# Varying a nanobody against ribosomal protein bS20

The target is the bacterial small ribosomal subunit protein bS20: MPNTKSAERRMRNSARKQKNNRSTTTRLHTLEKNYLQLVTAGKKDEATKAYQAVTSALDKAAKTGTVHRSTASRKKSRLALRLNKVK

The starting binder is a 124-residue nanobody: EVQVVESGGGLVQPGGSLRLSCAASGFTYGSGYIEYAWYRQAPGNQHERVAIIDFFDDTKYRDSVKGRFTISRDNAKNTGYLQMNSLKSEDTAVYYCATSNWLDFGPYGEITYWGQGTQVTVSS

Backbone model:
């Protein structure tokens, strides 16, 4: 049944993409929360390292379409500005 | 579902004070990341931003309210506040709270949730 196998393949692909998006979003939120906690605690060196992990994850999320490119760029900019305010 | 409810409006005399509250509920990712803004609209005017507070507690104010209004938030209660002192007749408007959570995005960017508004009337 060629049409049945094609329909099943499309359904599996859609579910896999949705699962990957949720996994990526969950990891991104974890990384952002860690960064924000370090900034709030005034730990600039640790926050700088965490910023690099967040920006890498945002860029990957934008490449895969999980996050809009404009959203990723705005978040990176706002996070960088806040990092620069840590003494 | 995210809900935003303003309260604390009313009628006051010039020079009086009011404290507006903005109760936000239903955010998935917790209260520490909620940002608040207060807007107001008088009849015949466009909406104008009155004050904002981000989740780092950095604030910005419209020039006409600086020194009279104070925005704050209480993370334990998921509530933002606008303390309005030395009220003038020009402050008469419907005040709206806008909330967003830094961690909560839709597919087209940041999502902002609005309350229904609370009337503030400054009249003798």
């Amino acid at each position: 049944m060629p049409n049945t196998k094609s329909a099943e393949r499309r359904m599996r692909n859609s579910a896999r993409k949705q699962k990957n998006n949720r996994s990526t979003t969950t990891r991104l939120h974890t990384l952002e929360k860690n960064y924000l906690q370090l900034v709030t605690a005034g730990k600039k060196d640790e926050a700088t390292k965490a910023y690099q992990a967040v920006t890498s994850a945002l860029d990957k999320a934008a490449k895969t379409g999980t996050v809009h490119r404009s959203t990723a760029s705005r978040k990176k900019s706002r996070l960088a500005l806040r990092l620069n305010k840590v003494k | 579902e995210v809900q935003v409810v303003e309260s604390g409006g009313g009628l006051v005399q010039p020079g009086g004070s009011l404290r507006l509250s903005c109760a936000a509920s239903g955010f998935t990712y917790g209260s520490g990341y909620i940002e608040y803004a207060w807007y107001r609209q008088a009849p015949g005017n466009q909406h104008e931003r009155v004050a904002i507070i981000d989740f780092f507690d950095d604030t910005k104010y419209r020039d006409s309210v600086k020194g009279r209004f104070t925005i704050s938030r209480d993370n334990a209660k998921n509530t933002g506040y606008l303390q309005m002192n030395s009220l003038k007749s020009e402050d008469t408007a419907v005040y709206y709270c806008a909330t967003s959570n830094w961690l909560d995005f839709g597919p087209y960017g940041e999502i902002t949730y609005w309350g229904q508004g609370t009337q503030v009337t400054v009249s003798s």

The site is mostly helical. One stretch of the target presents T25, H29, E32, K33 and L36, a loop runs from G65 to H68, and a second helical stretch carries T71, L79 and the basic residues R74, K75, R78 and R82. Residues are numbered sequentially along each chain, not by an antibody scheme, and the binder's recognition loops are CDR1, CDR2 and CDR3.

All structures and substitution effects here come from computer prediction, and none is measured. Each design is compared with the working design, meaning the best one so far.

## 1. F56M/W102Q/G109H

Q: What does F56M/W102Q/G109H, spanning CDR2 and CDR3, do to the starting binder?

A: The modelled interaction gets weaker. Originally, binder F56 rests against target L36 and R82, binder W102 lies on target K75, R78 and L79, and binder G109 grazes target T71. The variant cannot be placed reliably. Losing two aromatic rings is a plausible cause, but no substitution is isolated. The starting binder remains the working design.

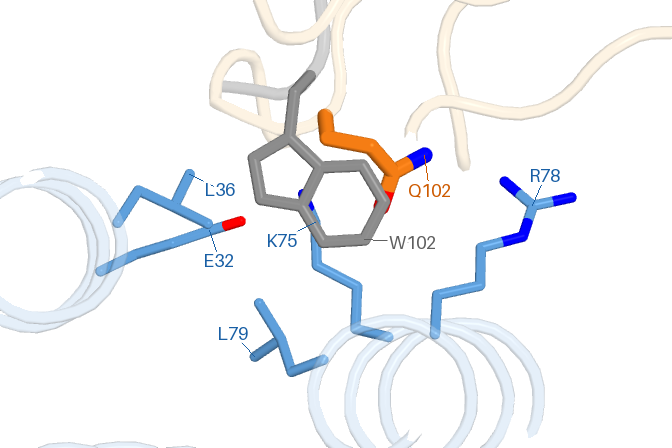
W102Q is shown near target E32, L36, K75, R78 and L79, with the old side chain gray, the new one orange and target residues blue. Throughout, dashed lines are the polar contacts of just the one model drawn; only those that persist from model to model count as bonds in the text.

## 2. F55S

Q: How does F55S in CDR2 fare?

A: It comes out behind in the prediction and is dropped. Binder F55 touches the hydrophobic target residue L36, and with serine the binding position becomes uncertain. In this background, a small polar side chain may be a poor neighbour for the leucine.

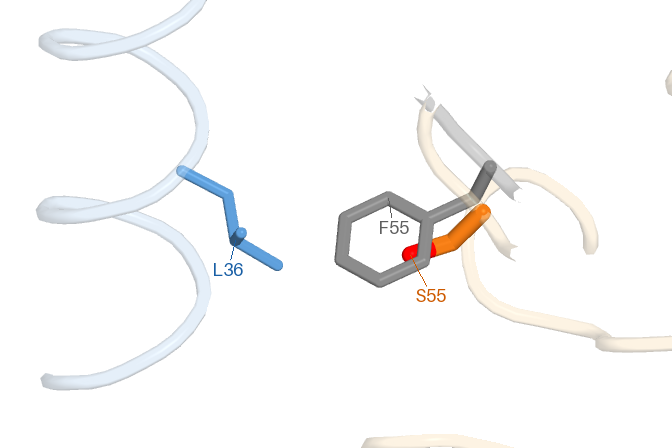
F55S is shown beside target L36.

## 3. F56E

Q: What happens with F56E, one position along?

A: The predicted effect is negative, so F56 stays. The ring spans target L36 and R82, whereas the variant has no dependable placement. Glutamate could in principle pair with arginine, but it probably cannot replace a broad nonpolar surface.

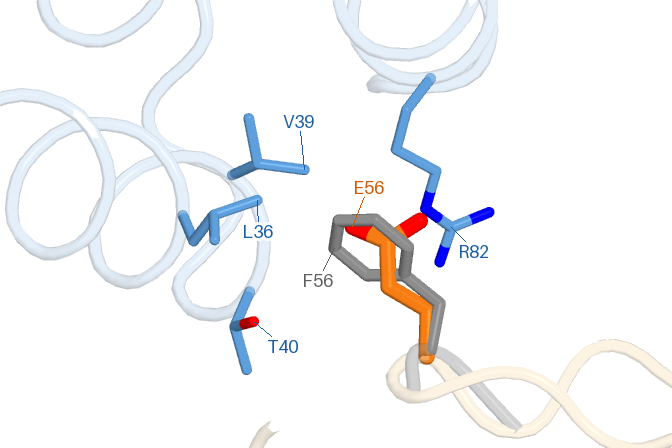
F56E is overlaid on the earlier design's pose, near target L36, V39, T40 and R82.

## 4. L103F/E110D

Q: Where does the CDR3 pair L103F/E110D rank?

A: It comes out ahead in the prediction and becomes the working design. Like the leucine, binder F103 lies against target H29, E32 and K33, with a backbone hydrogen bond to H29. Binder E110 only skims target R74 and R78, but D110 forms a salt bridge with R74 and hydrogen bonds to target T71. The shorter acid may position its charge better, though either substitution could contribute.

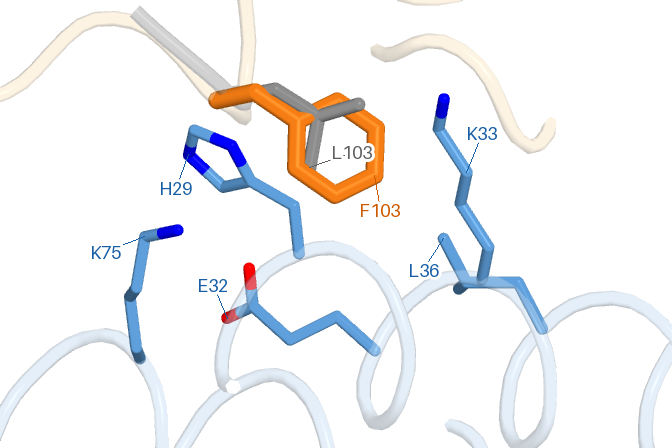
L103F is shown near target H29, E32, K33, L36 and K75, with the old binder overlaid on the new pose.

## 5. W102M/P107Q/I111L

Q: What follows from W102M/P107Q/I111L, all in CDR3?

A: The modelled interaction gets much weaker, and the design is set aside with no trustworthy pose. Beforehand, binder W102 covers target K75, R78 and L79, binder P107 brushes the target's loop, and binder I111 has no consistent partner. Losing the tryptophan is the likeliest cause, although replacing proline could also loosen CDR3.

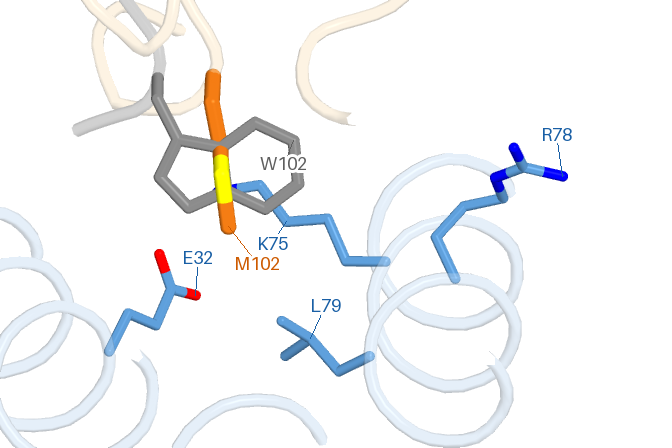
W102M is shown with target E32, K75, R78 and L79.

## 6. F56W/F103L/Y108H

Q: How does F56W/F103L/Y108H, across CDR2 and CDR3, compare?

A: The prediction is about level, so the working design stands. Binder W56 keeps target L36 and R82 and also reaches L79. Binder L103 retains target H29 but loses E32 and K33, while binder position 108 stays at the fringe of target H68. A gain at 56 may offset a loss at 103, or each may matter little.

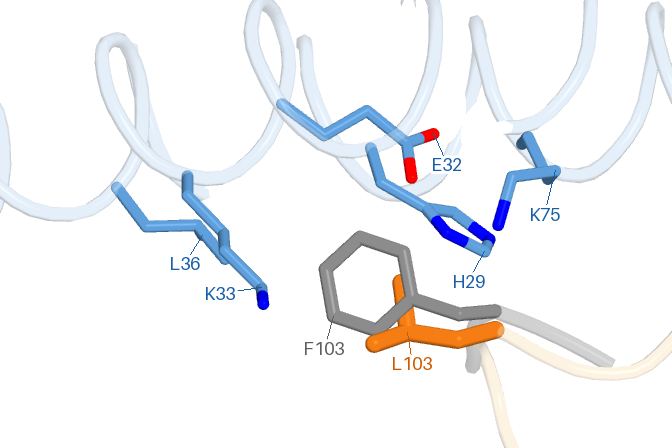
F103L is shown among target H29, E32, K33, L36 and K75.

## 7. T112V

Q: What is the effect of T112V in CDR3?

A: The predicted effect is neutral, and the working design is unchanged. Binder T112 has only a glancing contact with target E8, and the similarly sized valine has no persistent contact. The hydroxyl seems to contribute little.

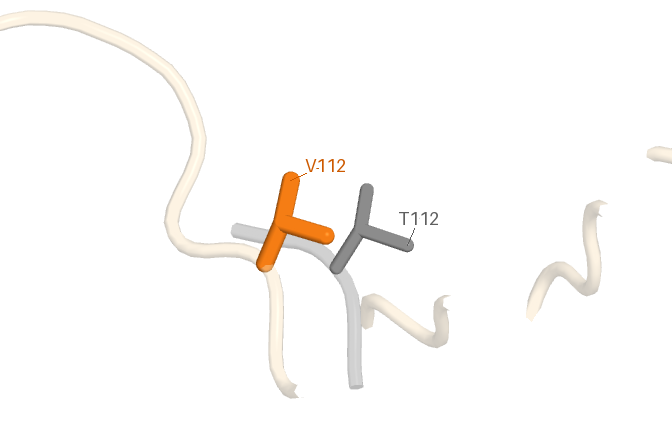
T112V is shown with no target residue near enough to draw.

## 8. Y113F

Q: How does the neighbouring Y113F fare?

A: The modelled interaction stays about the same, and Y113 is retained. Removing the hydroxyl ends a faint contact with target E8. Elsewhere, binder D58 gains a salt bridge with target R82 and binder F105 meets target T71, without a clear benefit.

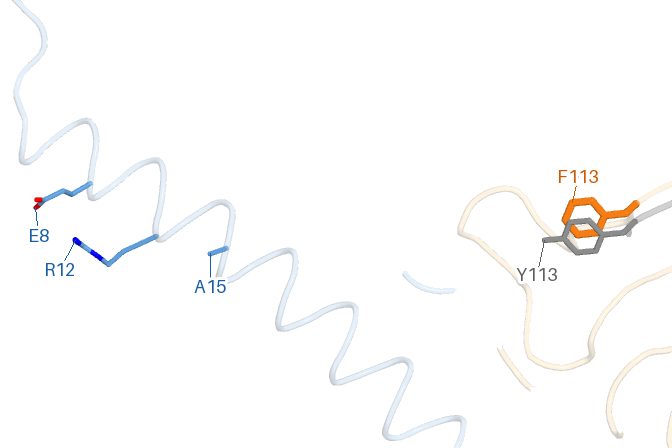
Y113F is shown with target E8, R12 and A15.

## 9. G30S

Q: What does G30S do in CDR1?

A: It makes little difference to the prediction and is not carried forward. Neither glycine nor serine engages the target consistently, which probably explains the tolerance.

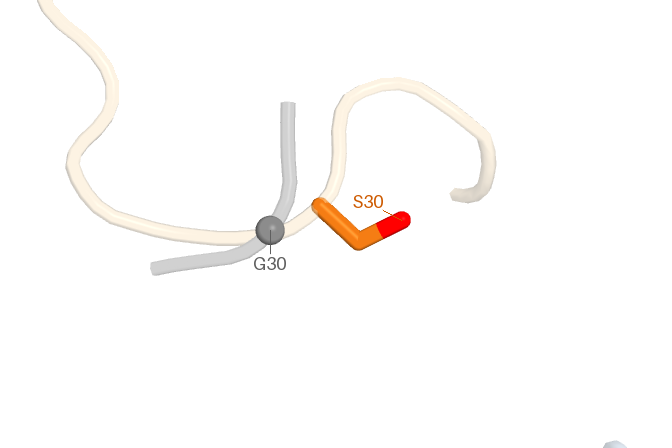
G30S is shown without target residues, as none is close enough.

## 10. F55A

Q: Where does F55A in CDR2 rank?

A: It roughly ties in the prediction, so the working design keeps F55. Alanine gives up the contact with target L36, but the binder moves, bringing its Y108 onto target K17 and its Y113 onto target M11. These contacts may compensate. The ring is evidently dispensable here, and the setback with F55S could reflect serine's polarity or the earlier background.

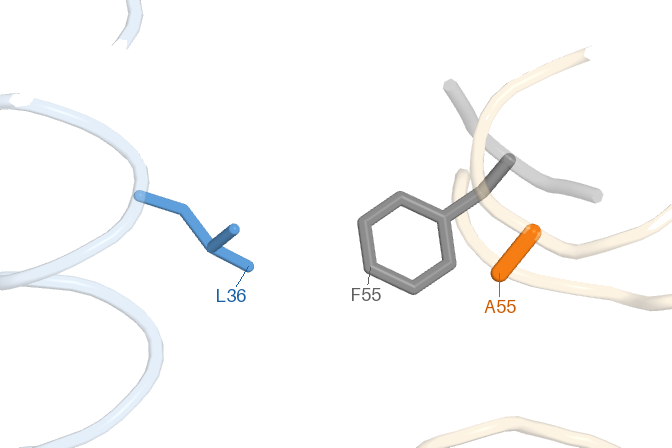
F55A is shown beside target L36.

## 11. E35D/F105Y/T112V

Q: What comes of E35D/F105Y/T112V, in CDR1 and CDR3?

A: The modelled interaction gets stronger, and all three substitutions enter the working design. Binder D35 preserves the salt bridge with target R78 as the pose changes. Binder Y105 keeps the ring's contacts with target H29, V67 and K75, trades L28 for T71, and adds a hydrogen bond to target E32. Binder V112 again lacks a regular partner. Tyrosine seems suited to this partly polar surface, but this design alone cannot assign credit.

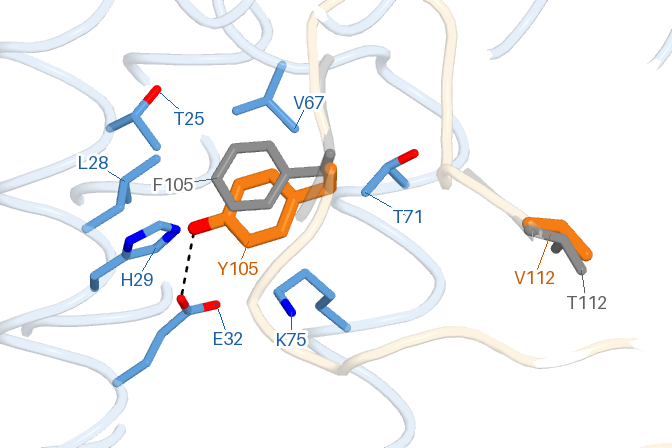
F105Y/T112V is shown with target T25, L28, H29, E32, V67, T71 and K75.

## 12. Y29Q/W102E

Q: How does Y29Q/W102E, in the same two loops, compare?

A: It falls behind in the prediction and is dropped. Binder Q29 hydrogen bonds to target H29, where the tyrosine had packed. Binder E102 gains a salt bridge with target K75, but loses the tryptophan's contacts with R78 and L79 and sits near the like-charged target E32. In the altered pose, binder P107 makes a backbone hydrogen bond with target H68, and binder Y105 leaves target T71. Lost packing and repulsion plausibly outweigh the new polar contacts.

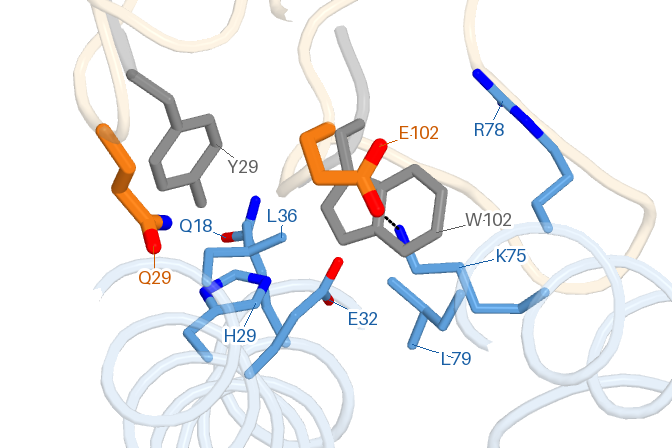
Y29Q/W102E is shown with target residues including H29, E32, K75, R78 and L79.

## 13. D35E

Q: What happens when D35E returns this CDR1 position to glutamate?

A: The predicted effect is positive, making this the working design. Local contacts do not explain it, since the salt bridge with target R78 fades to a marginal touch. The binder repositions, however, and its Y29 now packs against target T25 and hydrogen bonds to T25 and the backbone of T26. That may outweigh the contacts that binder F55, D58 and Y105 lose with target L36, K85 and T71, respectively.

This design differs from the neutral design 7 only by F105Y, which supports a benefit from that tyrosine.

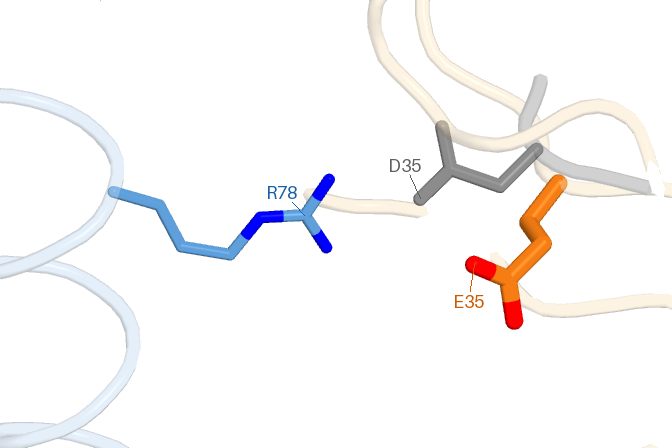
D35E is shown beside target R78.

## 14. W102R

Q: What is the effect of W102R in CDR3?

A: It comes out far behind in the prediction, so W102 stays. The tryptophan lies against target E32, K75, R78 and L79 and hydrogen bonds to E32, whereas the variant has no reliable placement. Arginine probably fits this space less well and brings positive charge to an already basic patch.

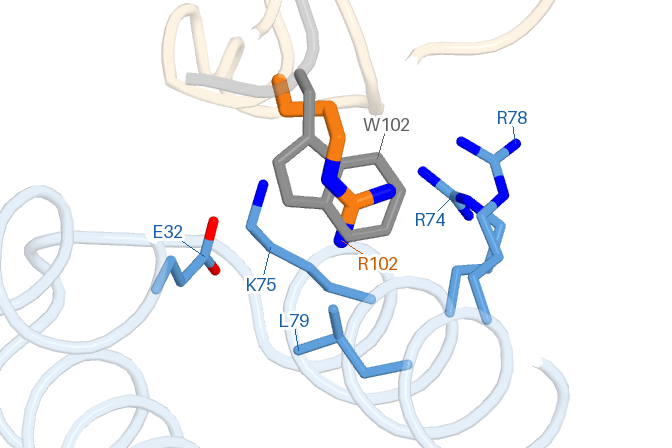
W102R is shown among target E32, R74, K75, R78 and L79.

## 15. D54E/F103V

Q: How does D54E/F103V, in CDR2 and CDR3, fare?

A: The modelled interaction becomes far weaker, and neither substitution is kept. Either acid at binder position 54 pairs with target R78. Binder F103 spans target H29, E32, K33 and L36, but valine reaches only H29. The pose changes, and binder Y29 loses its new contacts with target T25 and T26, while binder E35, Y39 and H47 find target R74, A7 and M11, respectively. Valine's short reach is a likely cause, though D54E may contribute.

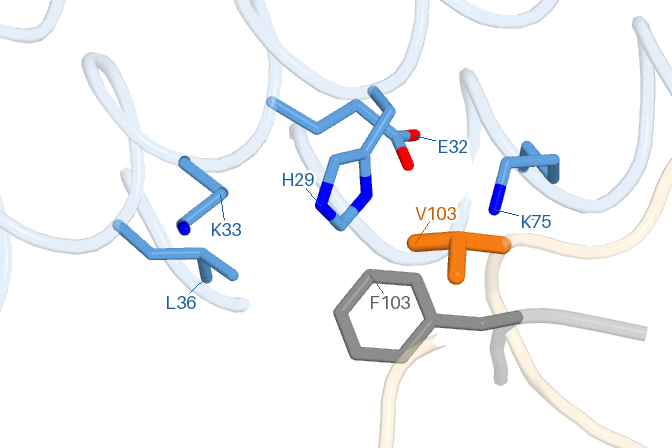
F103V is shown with target H29, E32, K33, L36 and K75.

## 16. F56L/D110Y

Q: Where does F56L/D110Y, also in CDR2 and CDR3, rank?

A: Its predicted effect is negative, and the working design stands. Binder L56 still touches target R78 and R82. Binder Y110 lies on target T71, R74 and K75 and hydrogen bonds to R74, but the aspartate's salt bridge is gone. As the binder moves, its E35 and D58 gain salt bridges and its F103 a backbone hydrogen bond, while its Y29 loses contacts with target T25 and T26. The missing charge or the movement may be responsible, but the substitutions are not tested separately.

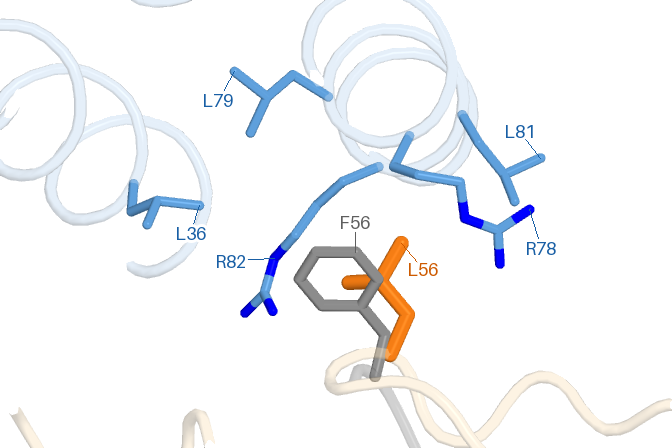
F56L is shown near target L36, R78, L79, L81 and R82.

## The best design and what the target favors

Design 13 ranks best overall, carrying L103F/F105Y/E110D/T112V relative to the start: EVQVVESGGGLVQPGGSLRLSCAASGFTYGSGYIEYAWYRQAPGNQHERVAIIDFFDDTKYRDSVKGRFTISRDNAKNTGYLQMNSLKSEDTAVYYCATSNWFDYGPYGDIVYWGQGTQVTVSS

It comes out far ahead of the starting binder in the prediction, and its interface is modelled with moderate confidence.

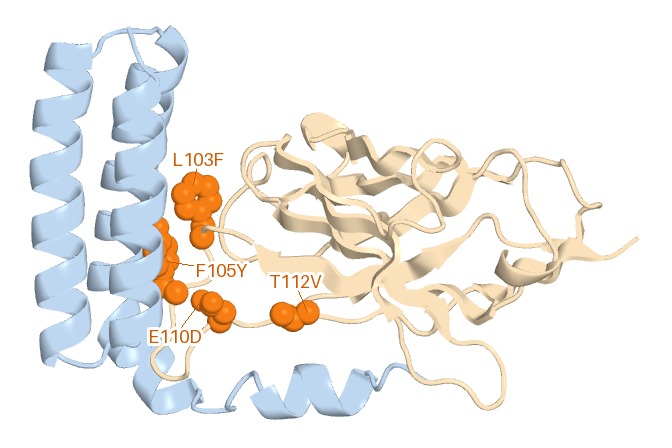
The final complex is shown with the target pale blue, the binder pale orange and side chains that differ from the start as orange spheres.

The predictions favor an aromatic CDR3 that reaches both helical stretches. Binder W102 has the clearest support, lying between target E32 and the K75, R78 and L79 patch. Tyrosine suits binder position 105, where it combines packing with a hydrogen bond to target E32. Binder position 103 appears to need a sizeable hydrophobic residue, phenylalanine or perhaps leucine, against target H29.

Around this core, the predictions favor an aromatic residue at binder position 56 near target R82, and a short acid at binder position 110 beside target T71 and R74. The best design also sets binder Y29 against target T25, T26 and H29, and pairs binder D54 with target R78. The evidence for binder positions 29, 54, 103 and 110 comes only from combined substitutions. Glutamate is preferred to aspartate at binder position 35, while positions 30, 112 and 113 tolerate the conservative changes tried.

The predictions argue against replacing binder W102, putting an acid at 56 or, less certainly, shrinking 103 to valine. Although the site is rich in basic residues, extra salt bridges do not appear to make up for lost aromatic packing.